Researcher: The target is an SCP domain-containing protein from Mycobacteriaceae, possibly one domain of a longer chain.

Target sequence: MVLAPPAVADSVVVLQDAVASLRSGTSCGPLRYSPVVEQAADIVNKSTSDYLDNNATHVPIADPLPGLKDLGYGGNKAVLLQGAHKNEASAIKGALLQGYNAFPDCSYTDFGASIVRNENTGYNLVSLVLAGG

Starting nanobody, our first reference: QVQLQESGGGLVQAGGSLRLSCAASGSISDVVDMGWYRQAPGKQRELLASIFPPFIERYADSVKDRFTISRDNAKNTVYLQINSLKPEDTAVYYCNSKTRANETSAEQYWGQGTQVTVSS

This is the structural model for those sequences.
């Protein structure tokens, strides 16, 4: 299938459509978009952006699961897939490529994503969280 | 514990270049960030560049056109290429790492410093 470019699309929608497409190519059921998982991805992105700005007293979050549980997520499994690039499409692609072994793992049932630009460095930061279990 | 060993400093004429190296050893699997700072006499230590492995590079505005940070993950070594040097770049240059101590906190480790002296 040749993906047609969207006419004018929000970057998060582009990422969500790519996630759906990659998951549909596996033996697993679809990943459900989850606002709680999106919130965890936003928290990760903020932690990275704050660290880049020298505003943070903490290092960036590497494991999204503790924050997901604090937010009330019921599953016991999560993975963080990250991209960063000055070109937004490349940042999205980097996060998706990092998920080579995660998308075929049918124990993941939910996902959420965050895309922010760090103004100081010019990097687009993409956090994609898959969750389940 | 992380240990940092700088090398590559020295005396250089204005307009010249140096490549600083910082090799990390010890508990390196927990390193989050490595960077370069400098401190001239009577001044505060200032961040020049850092690399958030493996792909994010950050630069101070004063040096972003002349300095380049890079990392060799296989050697756990970061480099600072410093070009078009000016006498005001004279300082002790320090390598720094931030190493995860627990989920949200890190410890900082510093090298001994390497002197860069730029003559006119």

Every structure and binding outcome we discuss is computed; none has been measured. Numbering runs sequentially along each chain. In CDR2, so if I introduce P54L, does binding go down?

Modeller: No, it's predicted to go up, so P54L is carried into the reference. Pro54 has no steady contact with the target, whereas Leu54 reaches the target's Gln82 and Ala84. Nearby, the binder's Val32 gains Tyr51, and Phe52 trades Pro60 for Leu52. There are losses too: Phe55's backbone hydrogen bond to Tyr123, and one of Arg58's, to the backbone of Tyr51. The likely gain is a greasy side chain touching the target where there was no steady contact.

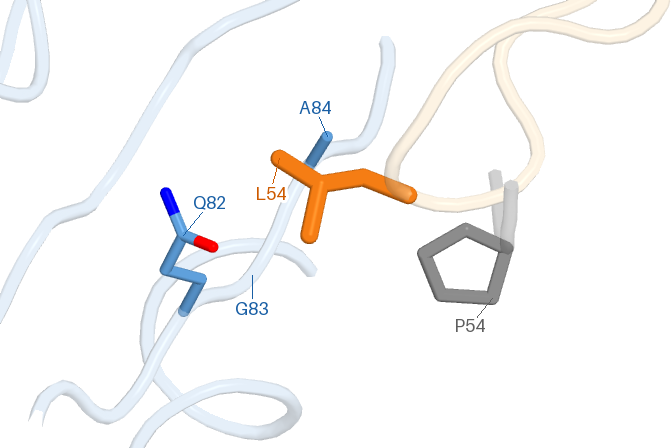
P54L, with the new side chain in orange, the old one in gray and the target's Gln82, Gly83 and Ala84 in blue; the old binder is laid onto the new pose. Throughout, dashed lines are the polar contacts of just the one model drawn; the text goes by what most predictions agree on, which may be fewer bonds.

Researcher: Over to CDR1, where Asp33 hydrogen-bonds to the target's Tyr51 and rests against it. What's the verdict on D33E?

Modeller: Favourable: predicted binding improves, and D33E joins the reference. Glu33 keeps the hydrogen bond to Tyr51 but loses the packing. Elsewhere, the binder's Glu57 gains a backbone hydrogen bond to Tyr123 and Arg58 gains one to Asn54, while Arg100 no longer touches Val59. Glutamate has the same charge as aspartate on a slightly longer side chain, so the key interaction survives. The new bonds at neighbouring positions probably account for the gain.

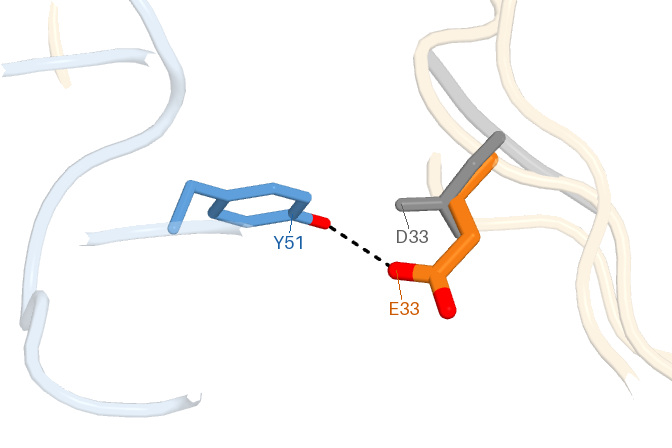
D33E beside the target's Tyr51.

Researcher: Arg100, in CDR3, hydrogen-bonds to the backbone of the target's Pro60. True or false: the R100F variant would outperform the reference in binding the target.

Modeller: False, it would underperform by a wide margin, according to the predictions. The reference keeps Arg100. The model doesn't settle on a reliable placement for this mutant, so there are no new contacts to trust. What can be said is that phenylalanine's side chain has neither the charge nor the hydrogen-bonding ability of arginine, so it can't replace the bond to Pro60.

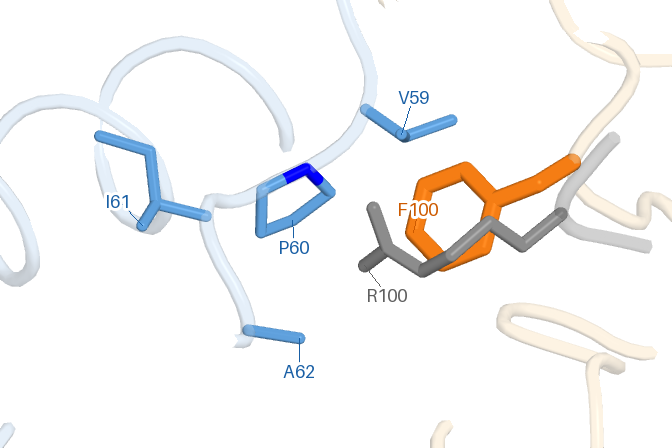
R100F laid onto the earlier design's pose, with the target's Val59, Pro60, Ile61 and Ala62.

Researcher: Back in CDR2, assuming the E57P variant were built, would it beat the reference at binding the target?

Modeller: Probably not; it's predicted to fall short, and Glu57 stays. In the reference, Glu57 uses its backbone to hydrogen-bond to the target's Tyr123. Pro57 loses that bond and rests against Tyr123 instead. Ile56 picks up Thr121, while Arg58 swaps Thr121 for Leu52. The new packing apparently doesn't make up for the lost backbone bond.

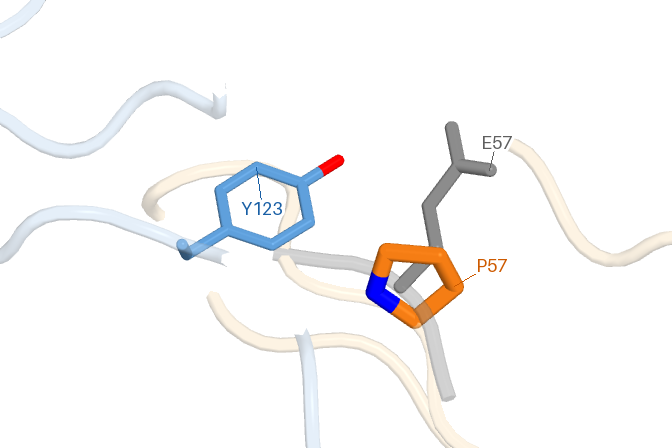
E57P beside the target's Tyr123.

Researcher: Phe52, also in CDR2, now sits against the target's Tyr51 and Leu52. So if I introduce F52Y, does binding go down?

Modeller: Yes, it's predicted to drop, so Phe52 stays. Tyr52 holds on to Tyr51, loses Leu52, and adds Thr48 and Pro60. Glu33 also packs against Tyr51 and Arg58 against Leu52. By contacts alone this looks no poorer, so they don't explain the drop. One possibility is that the added hydroxyl is unwelcome among mostly greasy neighbours.

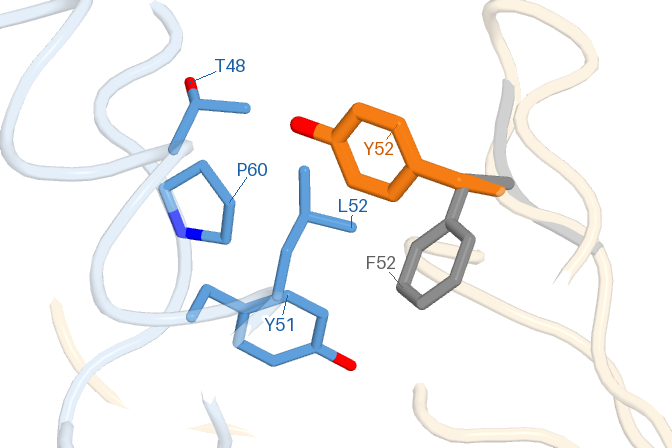
F52Y with the target's Thr48, Tyr51, Leu52 and Pro60.

Researcher: In CDR3, Thr104 touches the target's His58 and pairs backbone to backbone with Val59. What's the verdict on T104I?

Modeller: Neutral. Predicted binding is essentially unchanged, and the reference keeps threonine. Ile104 still touches His58 and still makes the backbone hydrogen bond with Val59. Since that bond doesn't involve the side chain, it makes sense that swapping a small polar group for a greasy one matters little here.

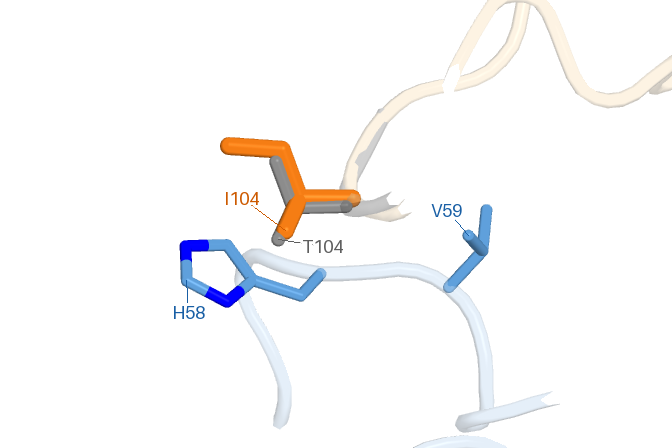
T104I with the target's His58 and Val59.

Researcher: Ile56 in CDR2 touches the target's Leu52, Ala84 and Tyr123. True or false: the I56L variant would outperform the reference in binding the target.

Modeller: False, it would underperform, and the predicted loss is large. Ile56 stays. Leu56 keeps Leu52 and Tyr123 but loses Ala84, and Arg58 loses its hydrogen bond to Asn54. Leucine is as greasy as isoleucine and the same size, so the difference probably lies in shape: the two side chains branch at different points.

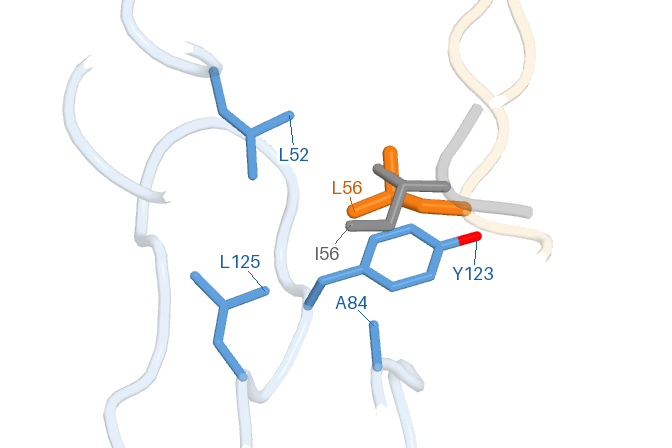
I56L with the target's Leu52, Ala84, Tyr123 and Leu125.

Researcher: Returning to position 100, methionine is long and flexible like arginine, but uncharged. Assuming the R100M variant were built, would it beat the reference at binding the target?

Modeller: Probably not; it's predicted to fall far short, so Arg100 remains. As with R100F, the model gives no dependable placement, and the new contacts can't be read. Methionine offers length without the positive charge or arginine's hydrogen-bonding groups, which suggests that length alone doesn't satisfy this spot.

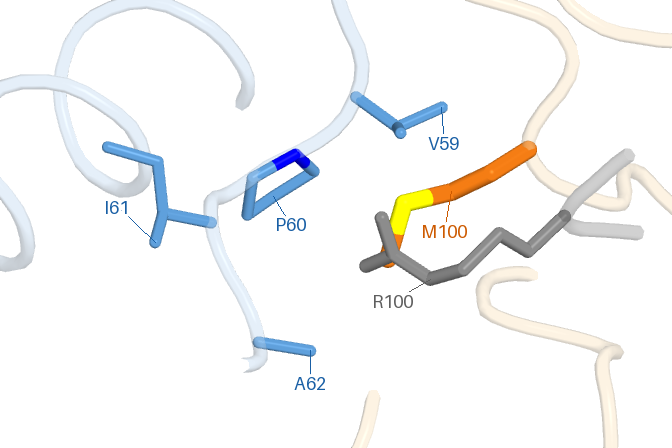
R100M laid onto the earlier design's pose, with the target's Val59, Pro60, Ile61 and Ala62.

Researcher: Ala106, in CDR3, makes only marginal contact with the target's Val59. So if I introduce A106I, does binding go down?

Modeller: Yes, and the predicted drop is steep. Alanine stays. Ile106 actually makes more contact, meeting both Tyr51 and Val59, while Val32 gains Pro60 and Arg100 gains Val59. But Thr104 loses its backbone-to-backbone hydrogen bond with Val59. The extra bulk may be disturbing how the loop sits there, at a cost the added packing doesn't cover.

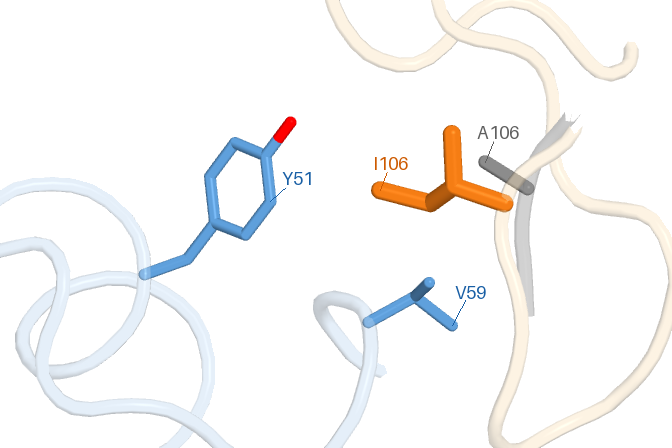
A106I with the target's Tyr51 and Val59.

Researcher: Position 52 again, this time without an aromatic ring. What's the verdict on F52L?

Modeller: Neutral. Predicted binding is about level, and the reference keeps phenylalanine. Leu52 touches the same target residues as Phe52 did, Tyr51 and Leu52. Around it, Val32 gains Pro60, Glu33 packs against Tyr51 and Arg58 against the target's Leu52. It seems a greasy side chain is enough here, ring or no ring.

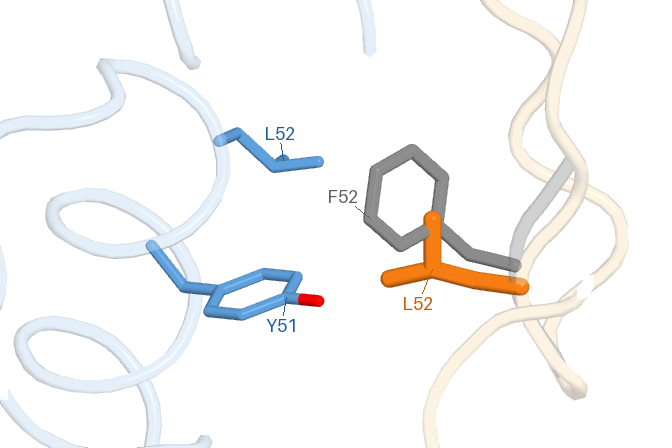
F52L with the target's Tyr51 and Leu52.

Researcher: Now a charge reversal at position 100. True or false: the R100E variant would outperform the reference in binding the target.

Modeller: False, it would underperform badly in the predictions, and Arg100 stays. Glu100 rests against Val59 but loses the hydrogen bond to the backbone of Pro60. Thr104's backbone bond with Val59 goes as well. A negative side chain evidently can't stand in for arginine here, and losing both bonds fits the size of the drop.

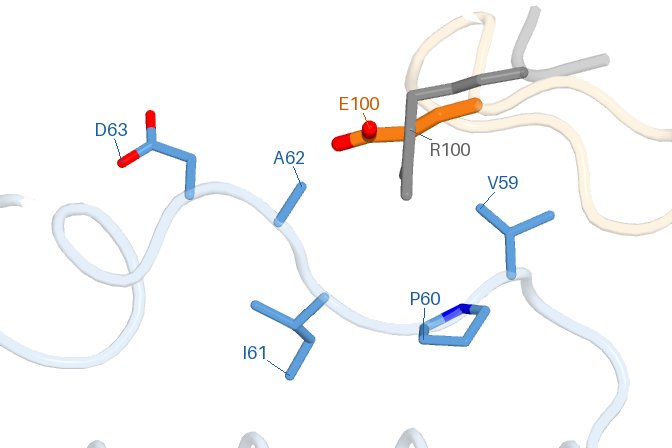
R100E with the target's Val59, Pro60, Ile61, Ala62 and Asp63.

Researcher: Leu54 now covers the target's Gln82 and Ala84. Assuming the L54F variant were built, would it beat the reference at binding the target?

Modeller: Probably not; they're predicted to be even, so leucine stays. Phe54 keeps Gln82 and Ala84 and adds Thr48. Meanwhile Arg58 loses its hydrogen bond to Asn54 and its contact with Thr121, though it gains Leu52. The larger greasy surface and the losses next door may simply cancel out.

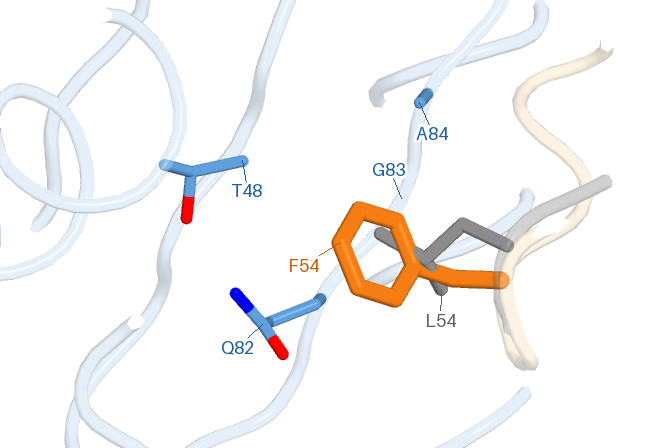
L54F with the target's Thr48, Gln82, Gly83 and Ala84.

Researcher: Glu103, in CDR3, has only slight contact with the target's Val59. So if I introduce E103I, does binding go down?

Modeller: Yes, it's predicted to drop, and Glu103 stays. The contacts don't say why: Ile103 has the same slight contact with Val59, and Val32 even gains Pro60. I'd leave the cause open.

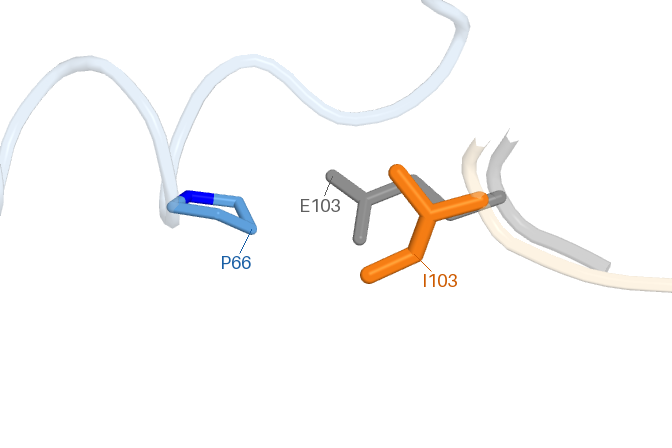
E103I with the target's Pro66.

Researcher: Back to position 54, with the largest side chain of all. What's the verdict on L54W?

Modeller: Unfavourable, with weaker predicted binding; Leu54 is retained. Trp54 still meets Gln82 but loses Ala84, and Arg58 loses its hydrogen bond to Asn54. L54F loses that same bond yet ties, so the bond alone is a poor explanation. More likely, tryptophan is too bulky to settle against Ala84.

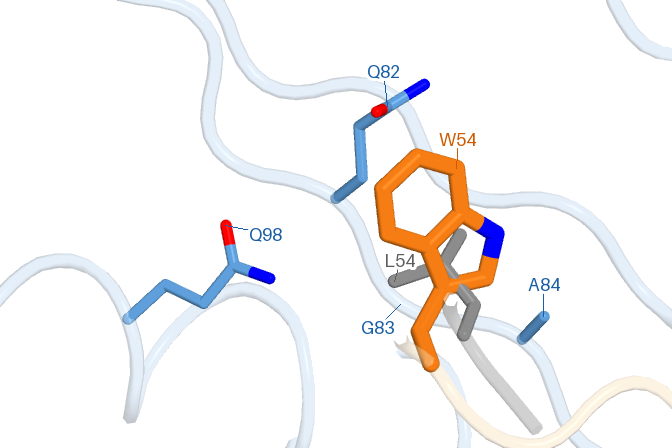
L54W with the target's Gln82, Gly83, Ala84 and Gln98.

Researcher: And position 56 with a rigid residue? True or false: the I56P variant would outperform the reference in binding the target.

Modeller: False, it would underperform, again by a large predicted margin. Ile56 stays. Pro56 keeps Tyr123 but gives up Leu52 and Ala84. The change spreads: Phe52 loses Leu52, Leu54 loses Ala84, and Glu57 loses its backbone hydrogen bond to Tyr123. Phe55 picks up Thr48, Leu52 and Ala84, apparently without making good the damage. Proline's rigid ring probably reshapes the loop.

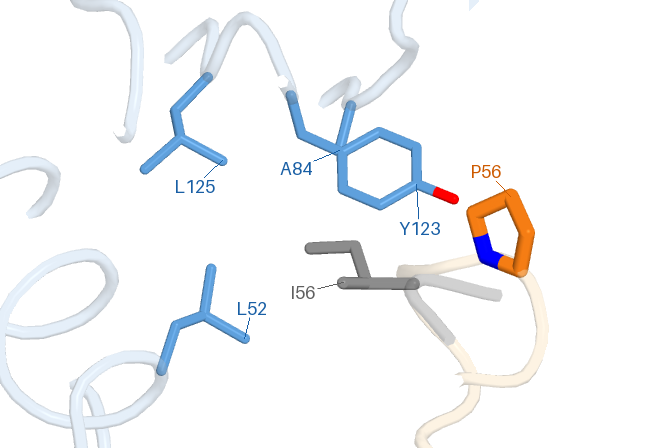
I56P with the target's Leu52, Ala84, Tyr123 and Leu125.

Researcher: Position 106 again, now with a charged side chain. Assuming the A106D variant were built, would it beat the reference at binding the target?

Modeller: Probably not; it's predicted to fall far short, so Ala106 stays. Asp106 looks busy: it touches His58 and Val59 and hydrogen-bonds to Val59's backbone. Glu33, Phe52 and Lys98 also gain contacts, with Tyr51, Pro60 and Val59 respectively. But Glu57 loses its backbone bond to Tyr123, and Arg58 loses both its bond to Leu52's backbone and its contact with Thr121. Those CDR2 losses plausibly outweigh the local gains.

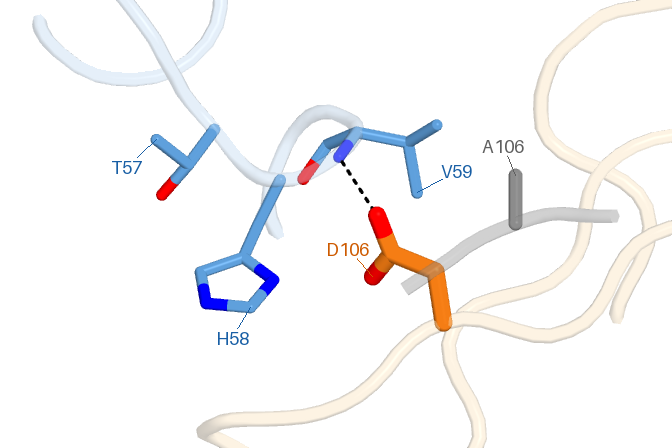
A106D with the target's Thr57, His58 and Val59.

Researcher: Arg58, in CDR2, hydrogen-bonds to Asn54 and to the backbone of Leu52, and touches Thr121. So if I introduce R58K, does binding go down?

Modeller: No, it's predicted to go up, and R58K enters the reference. Lys58 keeps the bond to Leu52's backbone and the contact with Thr121, giving up only the bond to Asn54. Leu54 also gains Gly83. Lysine preserves the positive charge, which probably helps it hold the contacts that remain. Why it does better than arginine isn't clear from the contacts.

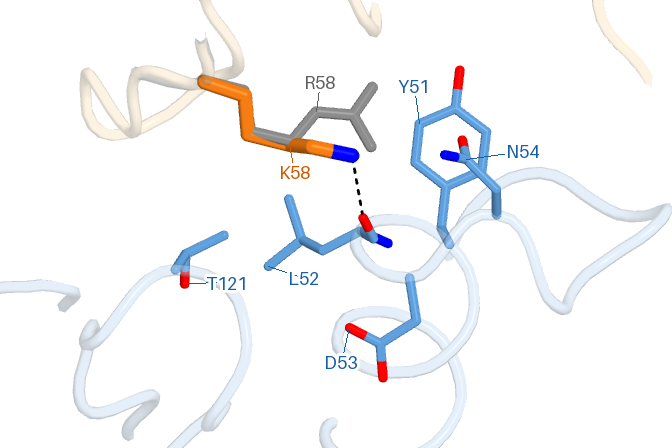
R58K with the target's Tyr51, Leu52, Asp53, Asn54 and Thr121.

Researcher: Which design is best overall, then?

Modeller: This last reference, which is the start plus P54L+D33E+R58K. It's predicted to bind far better than the starting nanobody, and its modelled interface is confident.

Final sequence: QVQLQESGGGLVQAGGSLRLSCAASGSISDVVEMGWYRQAPGKQRELLASIFPLFIEKYADSVKDRFTISRDNAKNTVYLQINSLKPEDTAVYYCNSKTRANETSAEQYWGQGTQVTVSS

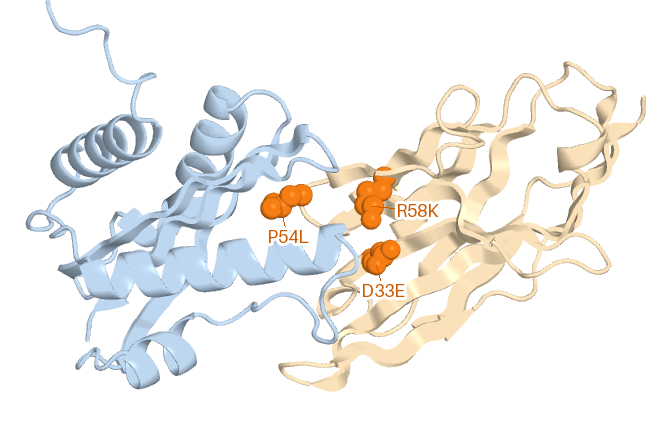
The whole final complex, with the target in pale blue, the binder in pale orange and the side chains that differ from the start as orange spheres.

Researcher: So what does this target want from a binder?

Modeller: The predictions favor a greasy CDR2 flanked by a few well-placed polar contacts. Position 56 wants isoleucine, against Leu52, Ala84 and Tyr123; both leucine and proline cost a lot. Position 54 wants a medium to large greasy side chain over Gln82 and Ala84: leucine and phenylalanine tie, while tryptophan is too much. Position 52 accepts phenylalanine or leucine, but not tyrosine.

Among the polar positions, 100 is the strictest. It wants arginine, bonded to Pro60's backbone, and greasy or negative replacements there do very badly. Position 58 wants a positive charge, with lysine preferred to arginine, and holding Leu52's backbone seems to matter more than holding Asn54. Position 33 favors glutamate over aspartate for bonding to Tyr51, though part of that gain may come from neighbouring contacts.

Keep position 106 small, since both isoleucine and aspartate there are predicted to be costly despite adding contacts. Avoid proline at 57, where the backbone bond to Tyr123 is lost, and leave Glu103 alone, even though the reason is unclear. Position 104 tolerates threonine or isoleucine, as long as its backbone still pairs with Val59. The broader lesson is that a new contact isn't a gain by itself: check what the neighbouring residues give up for it.